Reading a nanobody interface on a DUF4242 protein

The starting design is a 125-residue nanobody that lays its CDR3 loop along a strand of its target, a bacterial DUF4242 domain-containing protein. Every structure and every change in binding described here is computed rather than measured.

Target sequence: MEEEIKLMPYEQAKKIVAEIVDEEHLTEPNLRIFTVYADKGESICWFDAEEMLKEAGVKKLEDAYDFILHQIPDWRD

Starting nanobody: QVQLVETGGGLVQAGGSLRLSCAASGRSIRNFVMAWFRQAPGTEREFVALIFSDGSTNYADSVKGRFVISRDNDKNMAYLQMNSLKSEDTAIYYCGAGNFGFTRYAEREEGYDYWGQGTQVTVSS

Predicted structure:
């Protein structure tokens, strides 16, 4: 199913995102994810690692970094 | 680091109504998609409804028009108003919180990192 999520402008995402980490999903042990962290370690969102690499057209997280910054949901009210 | 607690389940006659509540603690829900899933005996956990932090919603076809999900970010609460209940709505209802980036995870249990213990809803004929 496809729902439209408003995305954060890239320049804003660059300021907010401190780190993107390749890790295991909290409750699904075979699911690798890229978790996006803000300053002070709060998680912002995560992406399925295989699907993100495919969407970005790259093979490593390091090469997907800027693409991921274009995909950050904008939850601000 | 988010704890979720569901309340409001119980026994109700078909055609009746119930309102489920999900109280969150630890972190604000404003940065999460909140969802309700349900599980009947012998089945997998099934998507019911979700609500994004901006208030936009989606529903499973089986509940559309009968159930209303809502949230109150200031009180750190999510709710499920269930109307026109049917026997097939009998299940344990779970509240989930997820911050997935891809919307294809919105209706899947893998999209939700935090879960409550569930509340039983039983609809009698």
């Amino acid at each position: 199913m496809e729902e439209e999520i408003k995305l954060m402008p890239y320049e804003q995402a660059k300021k907010i995102v401190a780190e993107i980490v390749d890790e295991e999903h909290l409750t699904e042990p075979n699911l690798r994810i890229f978790t996006v962290y803000a300053d002070k370690g709060e998680s912002i969102c995560w992406f399925d690692a295989e699907e993100m690499l495919k969407e970005a057209g790259v093979k490593k997280l390091e090469d997907a970094y800027d693409f991921i910054l274009h995909q950050i949901p904008d939850w601000r009210d | 680091q988010v704890q979720l607690v569901e309340t409001g389940g119980g026994l109700v006659q078909a055609g009746g109504s119930l309102r489920l509540s999900c109280a969150a603690s630890g972190r604000s829900i404003r940065n999460f998609v909140m969802a309700w899933f349900r599980q009947a005996p012998g089945t997998e956990r099934e998507f019911v409804a979700l609500i994004f932090s901006d208030g936009s919603t989606n529903y499973a076809d089986s509940v559309k028009g009968r159930f209303v999900i809502s949230r109150d970010n200031d009180k750190n609460m999510a709710y499920l108003q269930m109307n026109s209940l049917k026997s097939e709505d009998t299940a344990i209802y779970y509240c989930g919180a997820g911050n997935f980036g891809f919307t294809r995870y919105a209706e899947r249990e893998e999209g939700y990192d935090y879960w409550g213990q569930g509340t039983q809803v039983t609809v009698s004929s």

Residues are numbered sequentially along each chain, not by an antibody scheme. The binder's Asn99 and Gly101 pair backbone to backbone with target Trp46, while its Phe102 and Arg104 meet the target helix bearing Glu51 and Glu55. From CDR1, Arg27 forms a salt bridge with target Glu42, and the binder's Val33, Phe52 and Ser53 gather around target Trp75. This design is the current lead as we begin.

1. Binder Thr103 rests against target Glu3 and Ile5 and hydrogen-bonds to the Glu3 backbone. Is the Thr103 to Leu candidate predicted to bind less well than the current lead? No, it is predicted to bind better, and it becomes the lead. Leucine lies against target Glu3, Glu4 and Ile5, though the hydrogen bond goes and binder Phe52 leaves Ile5. Broader nonpolar packing probably outweighs those losses.

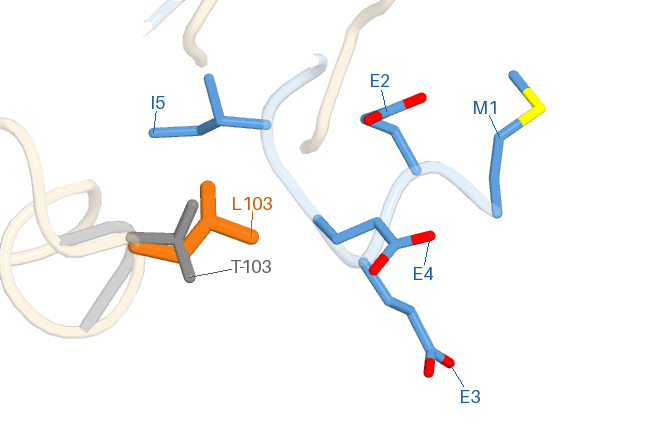
Thr103 to Leu beside target Glu3, Glu4 and Ile5, with the old side chain gray, the new one orange and target residues blue. These views use one predicted model apiece and draw its polar contacts as dashes; the discussion ignores those that don't recur across predictions.

2. Binder Leu103 now covers target Glu3, Glu4 and Ile5. I'm curious what you think: does Leu103 to Asp leave the target bound more firmly? No, far less firmly by prediction, and leucine stays. No reliable bound arrangement emerges, plausibly because aspartate offers less packing surface and brings negative charge to an acidic loop.

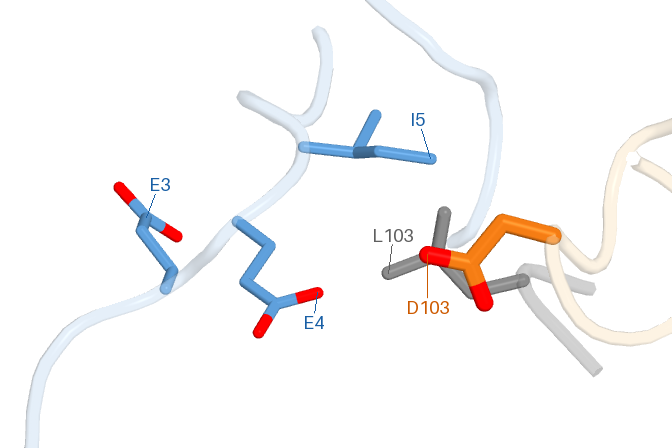
Leu103 to Asp beside target Glu3, Glu4 and Ile5.

3. Binder Tyr105 lies against target Trp46 and Asp48 and hydrogen-bonds to the latter. Excuse the basic question, but what does Tyr105 to Thr do to affinity? It sharply reduces predicted affinity, and the edit is dropped. The binder cannot be placed with confidence. Threonine keeps a hydroxyl, but presumably lacks the ring's reach and surface.

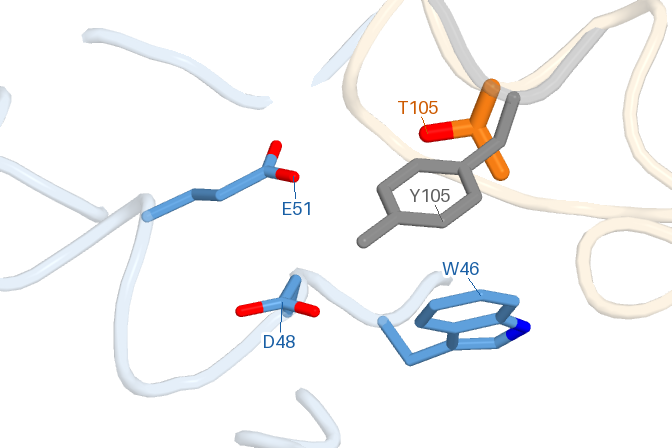
Tyr105 to Thr with target Trp46, Asp48 and Glu51.

4. Binder Asn99 nestles against target Ile44 and Cys45, with hydrogen bonds to Trp46 and the Ile44 backbone. Could Asn99 to Trp cost the binder some of its grip? Yes, the predicted grip loosens greatly, so asparagine remains. No convincing complex results. A broad, rigid ring may be unable to reproduce the amide's bonding along the strand.

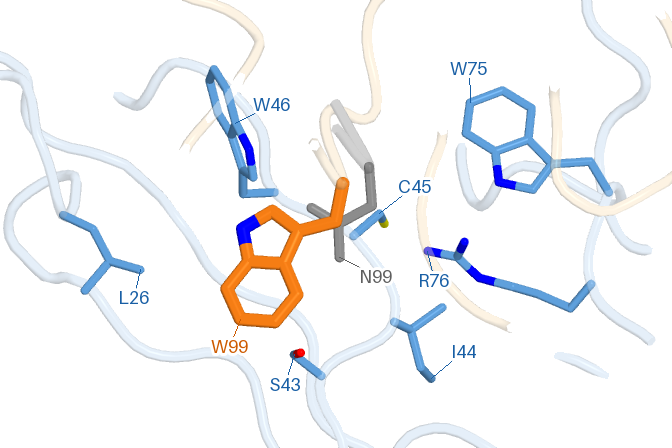
Asn99 to Trp with target Ser43 through Trp46 and Trp75.

5. Binder Tyr114 only grazes target Leu26. Would Tyr114 to Ser hurt the binder's grip? No, binding is expected to hold about steady, and the current lead is unchanged. Serine finds no lasting contact, and binder Asp113 loses its hydrogen bond to target Trp46. The tyrosine ring seems to contribute little.

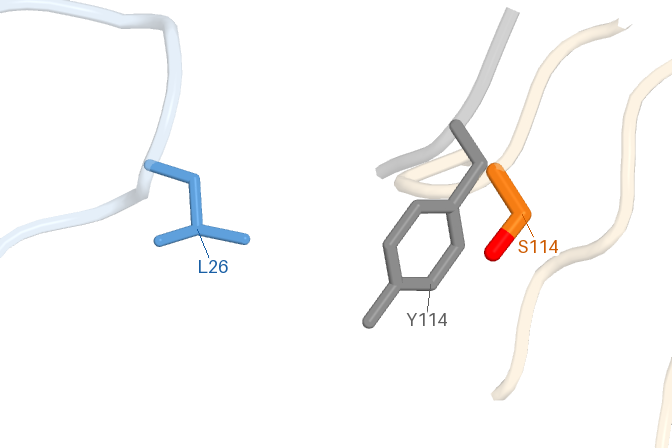
Tyr114 to Ser near target Leu26.

6. Binder Phe102 sits among target Phe47, Glu51, Met52 and Glu55. Does the Phe102 to Ile candidate bind less well than the current lead? Yes, far less well in the prediction, and it is set aside. Its position on the target is uncertain. Isoleucine is also hydrophobic, which suggests that this site between strand and helix needs the size or flatness of a ring.

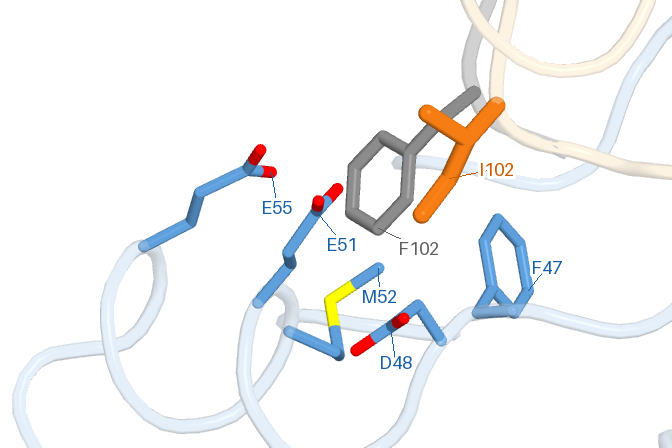
Phe102 to Ile among target Phe47, Glu51, Met52 and Glu55.

7. Binder Phe100 leans on target Trp46. I would welcome your view: does Phe100 to Pro leave the target held more firmly? No, about as firmly by prediction, so phenylalanine is kept. Proline still touches Trp46. Binder Asp54 gains a backbone pairing with target Trp75, and binder Phe102 reaches target Asp48. Meanwhile, binder Arg27 loses its packing on target Glu42 and its bond to the Ser43 backbone, and binder Asn99 loses its bond to the target's Ile44 backbone. These shifts may roughly cancel.

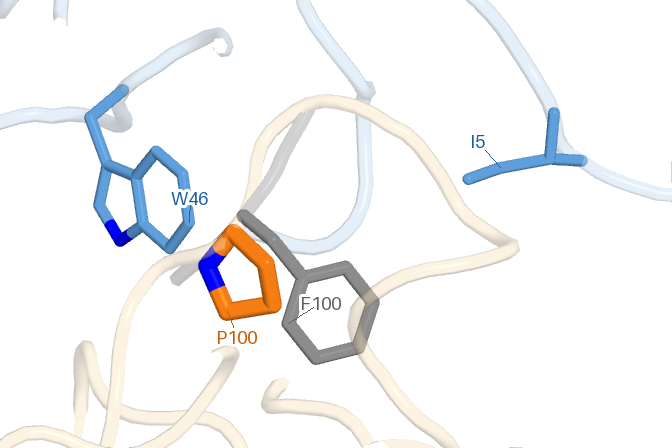
Phe100 to Pro with target Ile5 and Trp46.

8. Binder Glu110 bonds through its backbone to target His25 and presses against the like-charged target Glu28. A simple question: what does Glu110 to Tyr do to affinity? It reduces predicted affinity, and glutamate stays. Tyrosine keeps the His25 bond and touches target Glu28, Leu31 and Trp46, while binder Arg104 gains a salt bridge to target Glu55. However, binder Leu103 leaves target Glu3, and binder Tyr105 trades its bond to the target's Asp48 side chain for bonds to that residue's backbone and to Glu51. With a repulsion removed and packing added, the contacts do not readily explain the decline.

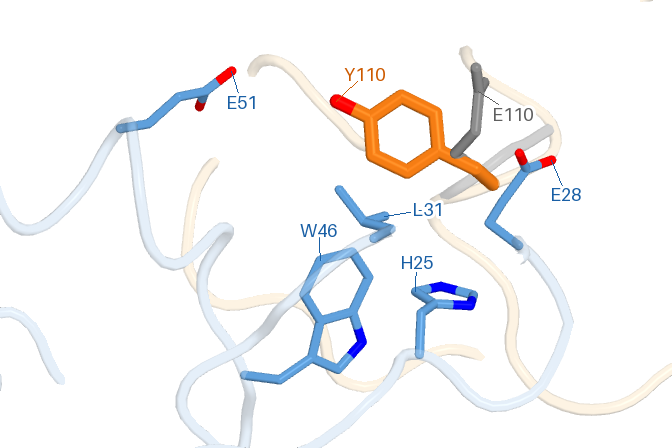
Glu110 to Tyr with target His25, Glu28, Leu31 and Trp46.

9. Return to binder Asn99, set against target Ile44, Cys45 and Trp46. Could Asn99 to Asp cost the binder some grip? Yes, the computed grip is far looser, and the edit is discarded. There is no trustworthy complex to inspect. Aspartate has nearly the same shape, so the likely trouble is the loss of a hydrogen-bond donor, or a negative charge near backbone carbonyls.

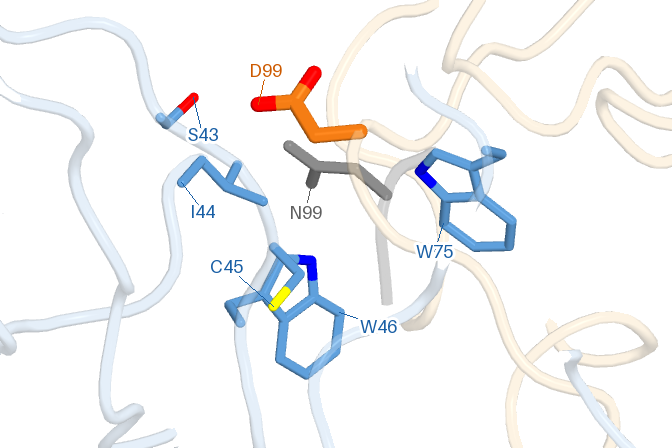
Asn99 to Asp, laid onto the earlier design's pose, with target Ser43 through Trp46 and Trp75.

10. Binder Tyr105 still spans target Trp46 and Asp48. Would Tyr105 to Pro hurt the binder's hold? Yes, it is predicted to weaken binding severely, and the current lead stands. The candidate finds no dependable placement. Proline, like threonine, removes the aromatic ring, which may be the shared cause, and it also constrains the backbone.

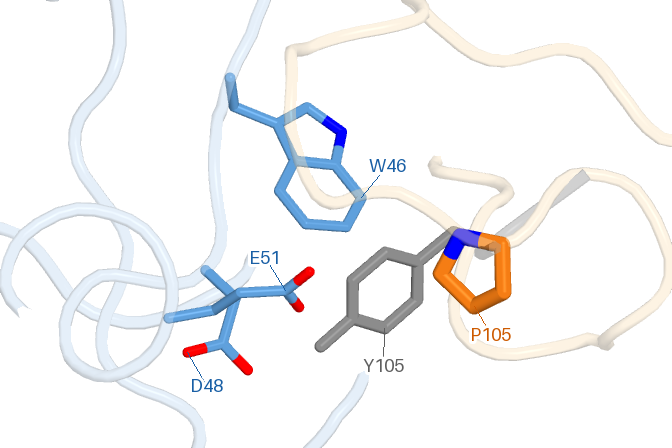
Tyr105 to Pro, laid onto the earlier design's pose, with target Trp46, Asp48 and Glu51.

11. Binder Gly111 just brushes target Trp46. Does the Gly111 to Tyr candidate bind less well than the current lead? Yes, predicted binding is far poorer, so glycine stays. How this candidate would sit is unresolved, and so faint an original contact explains little. Perhaps there is no room for a ring, or the loop needs a bend that glycine permits.

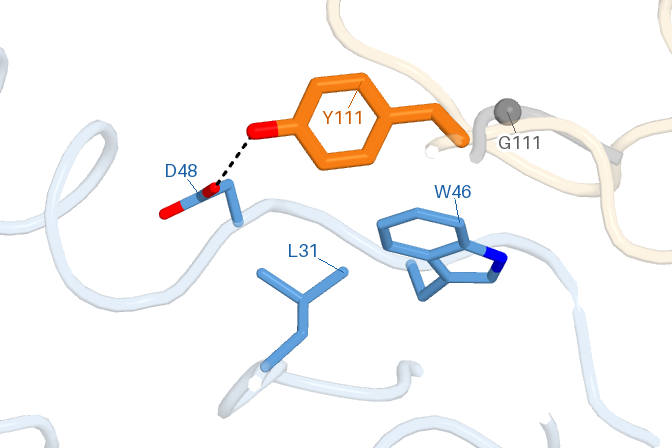
Gly111 to Tyr near target Leu31, Trp46 and Asp48.

12. Binder Arg104 lies against target Glu51 and forms a salt bridge with it. I wonder what you expect: does Arg104 to His leave the target bound more firmly? Yes, more firmly by prediction, and His104 joins Leu103 in the current lead. Histidine touches and hydrogen-bonds to Glu51, while binder Phe102 gains contact with target Asp48. A compact side chain may be cheaper to hold still than a flexible arginine, making up for the salt bridge.

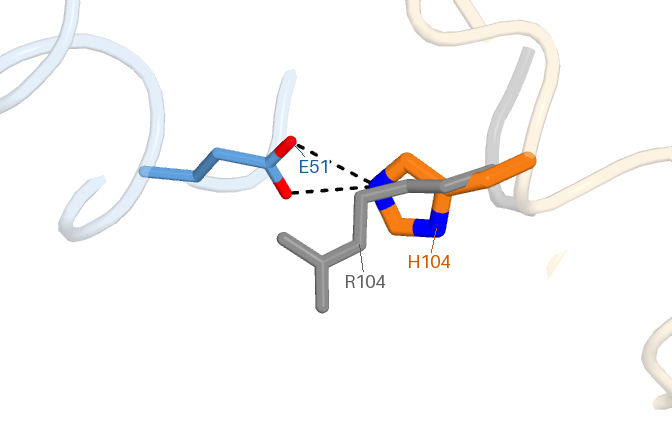
Arg104 to His beside target Glu51.

13. Binder Asp113 hydrogen-bonds to target His25 and Trp46. Forgive another plain question: what does Asp113 to Met do to affinity? It raises predicted affinity greatly, and Met113 is carried forward. Methionine gives up those bonds and settles against target His25, Leu26 and Trp46. At target Ser43, binder Asn99 gains a hydrogen bond to the backbone while binder Arg27 loses one to the side chain. The patch around Leu26 is largely nonpolar, and probably suits a pliable hydrophobic chain better than a charge that must shed water.

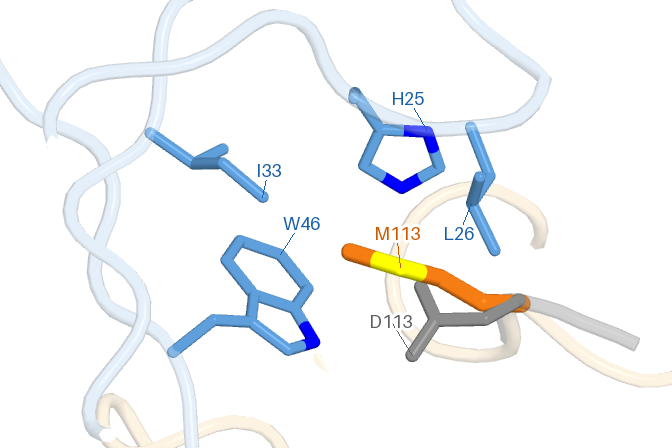
Asp113 to Met with target His25, Leu26, Ile33 and Trp46.

14. In CDR2, binder Ser53 touches target Trp75 and hydrogen-bonds to its backbone. Could Ser53 to Asn cost the binder some grip? No, the modelled grip stays about as before, and serine is retained. Asparagine makes the same contacts, so either small polar residue appears to serve.

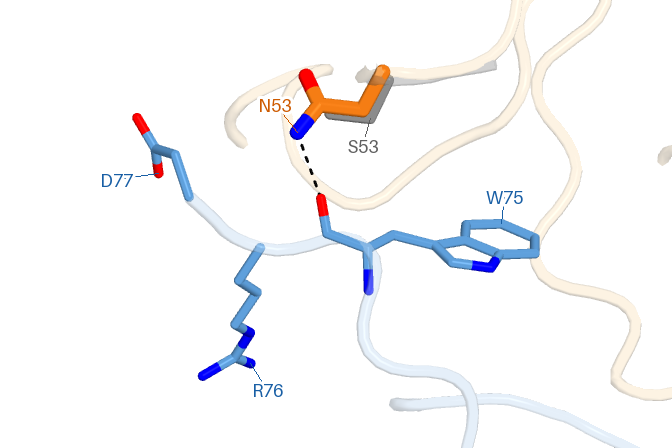
Ser53 to Asn beside target Trp75, Arg76 and Asp77.

15. Binder Gly101 pairs its backbone with that of target Trp46. Would Gly101 to Leu hurt the binder's grip? Yes, it is expected to weaken binding drastically, and the edit is dropped. No credible bound structure emerges. Where the backbones come this close, a leucine side chain probably pushes them apart.

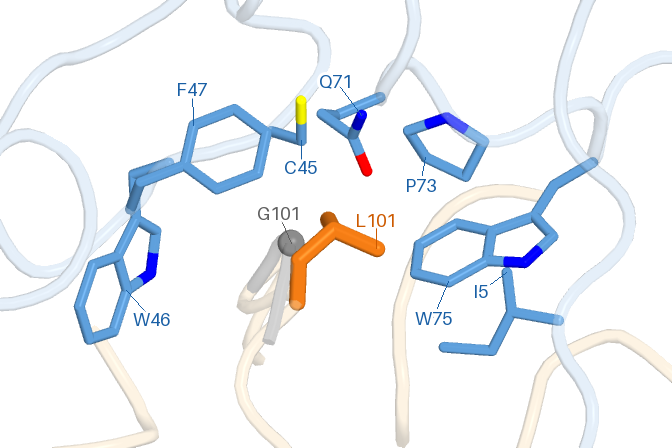
Gly101 to Leu with target Ile5, Cys45, Trp46, Phe47, Pro73 and Trp75.

16. Binder Asn99 now hydrogen-bonds to the target's Ser43 side chain and the backbones of Ser43, Ile44 and Trp46, while resting on Ile44 and Cys45. Does the Asn99 to Arg candidate bind less well than the current lead? Yes, less well by prediction, so asparagine stays. Arginine keeps the backbone bonds and lies against target Ser43, Ile44 and Trp75, but loses the Cys45 contact and the Ser43 side-chain bond. Being a flexible hydrogen-bond donor may let it cope better than tryptophan or aspartate, without matching asparagine's fit.

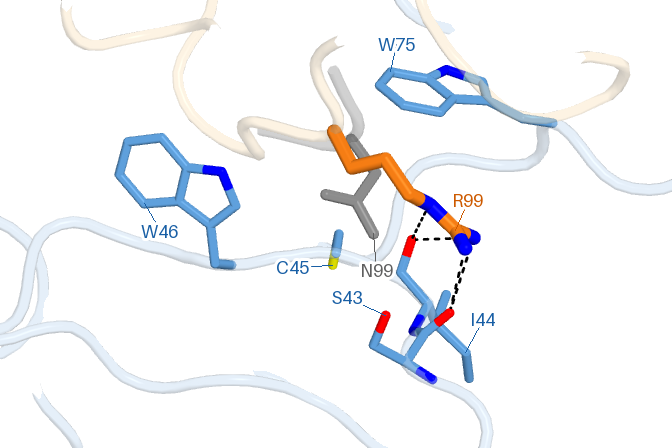
Asn99 to Arg with target Ser43 through Trp46 and Trp75.

The best design overall combines Thr103 to Leu, Arg104 to His and Asp113 to Met, all in CDR3. It is predicted to bind far better than the starting design, and its interface is modelled with confidence.

Final nanobody: QVQLVETGGGLVQAGGSLRLSCAASGRSIRNFVMAWFRQAPGTEREFVALIFSDGSTNYADSVKGRFVISRDNDKNMAYLQMNSLKSEDTAIYYCGAGNFGFLHYAEREEGYMYWGQGTQVTVSS

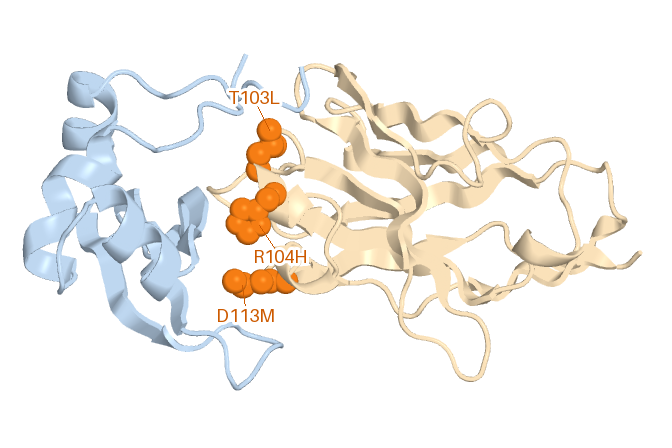
The whole final complex, with the target pale blue, the binder pale orange and the side chains that differ from the start as orange spheres.

What, then, does this target want from a binder? The predictions favor a CDR3 fitted closely to the target strand around Trp46, with a compact amide at binder position 99 and glycine at 101. They favor the binder's aromatic Phe102 between strand and helix, and its Tyr105 over target Trp46 and Asp48. The predicted gains come from hydrophobic side chains at binder positions 103 and especially 113, and from histidine at 104 facing target Glu51. Binder positions 53, 100 and 114 tolerate the replacements tried, without clear benefit.

The predictions argue against aspartate at binder positions 99 or 103, large side chains at 99, 101 or 111, and removing the aromatic rings at 102 or 105. They also prefer glutamate to tyrosine at 110, so added contact alone is a poor reason to keep an edit.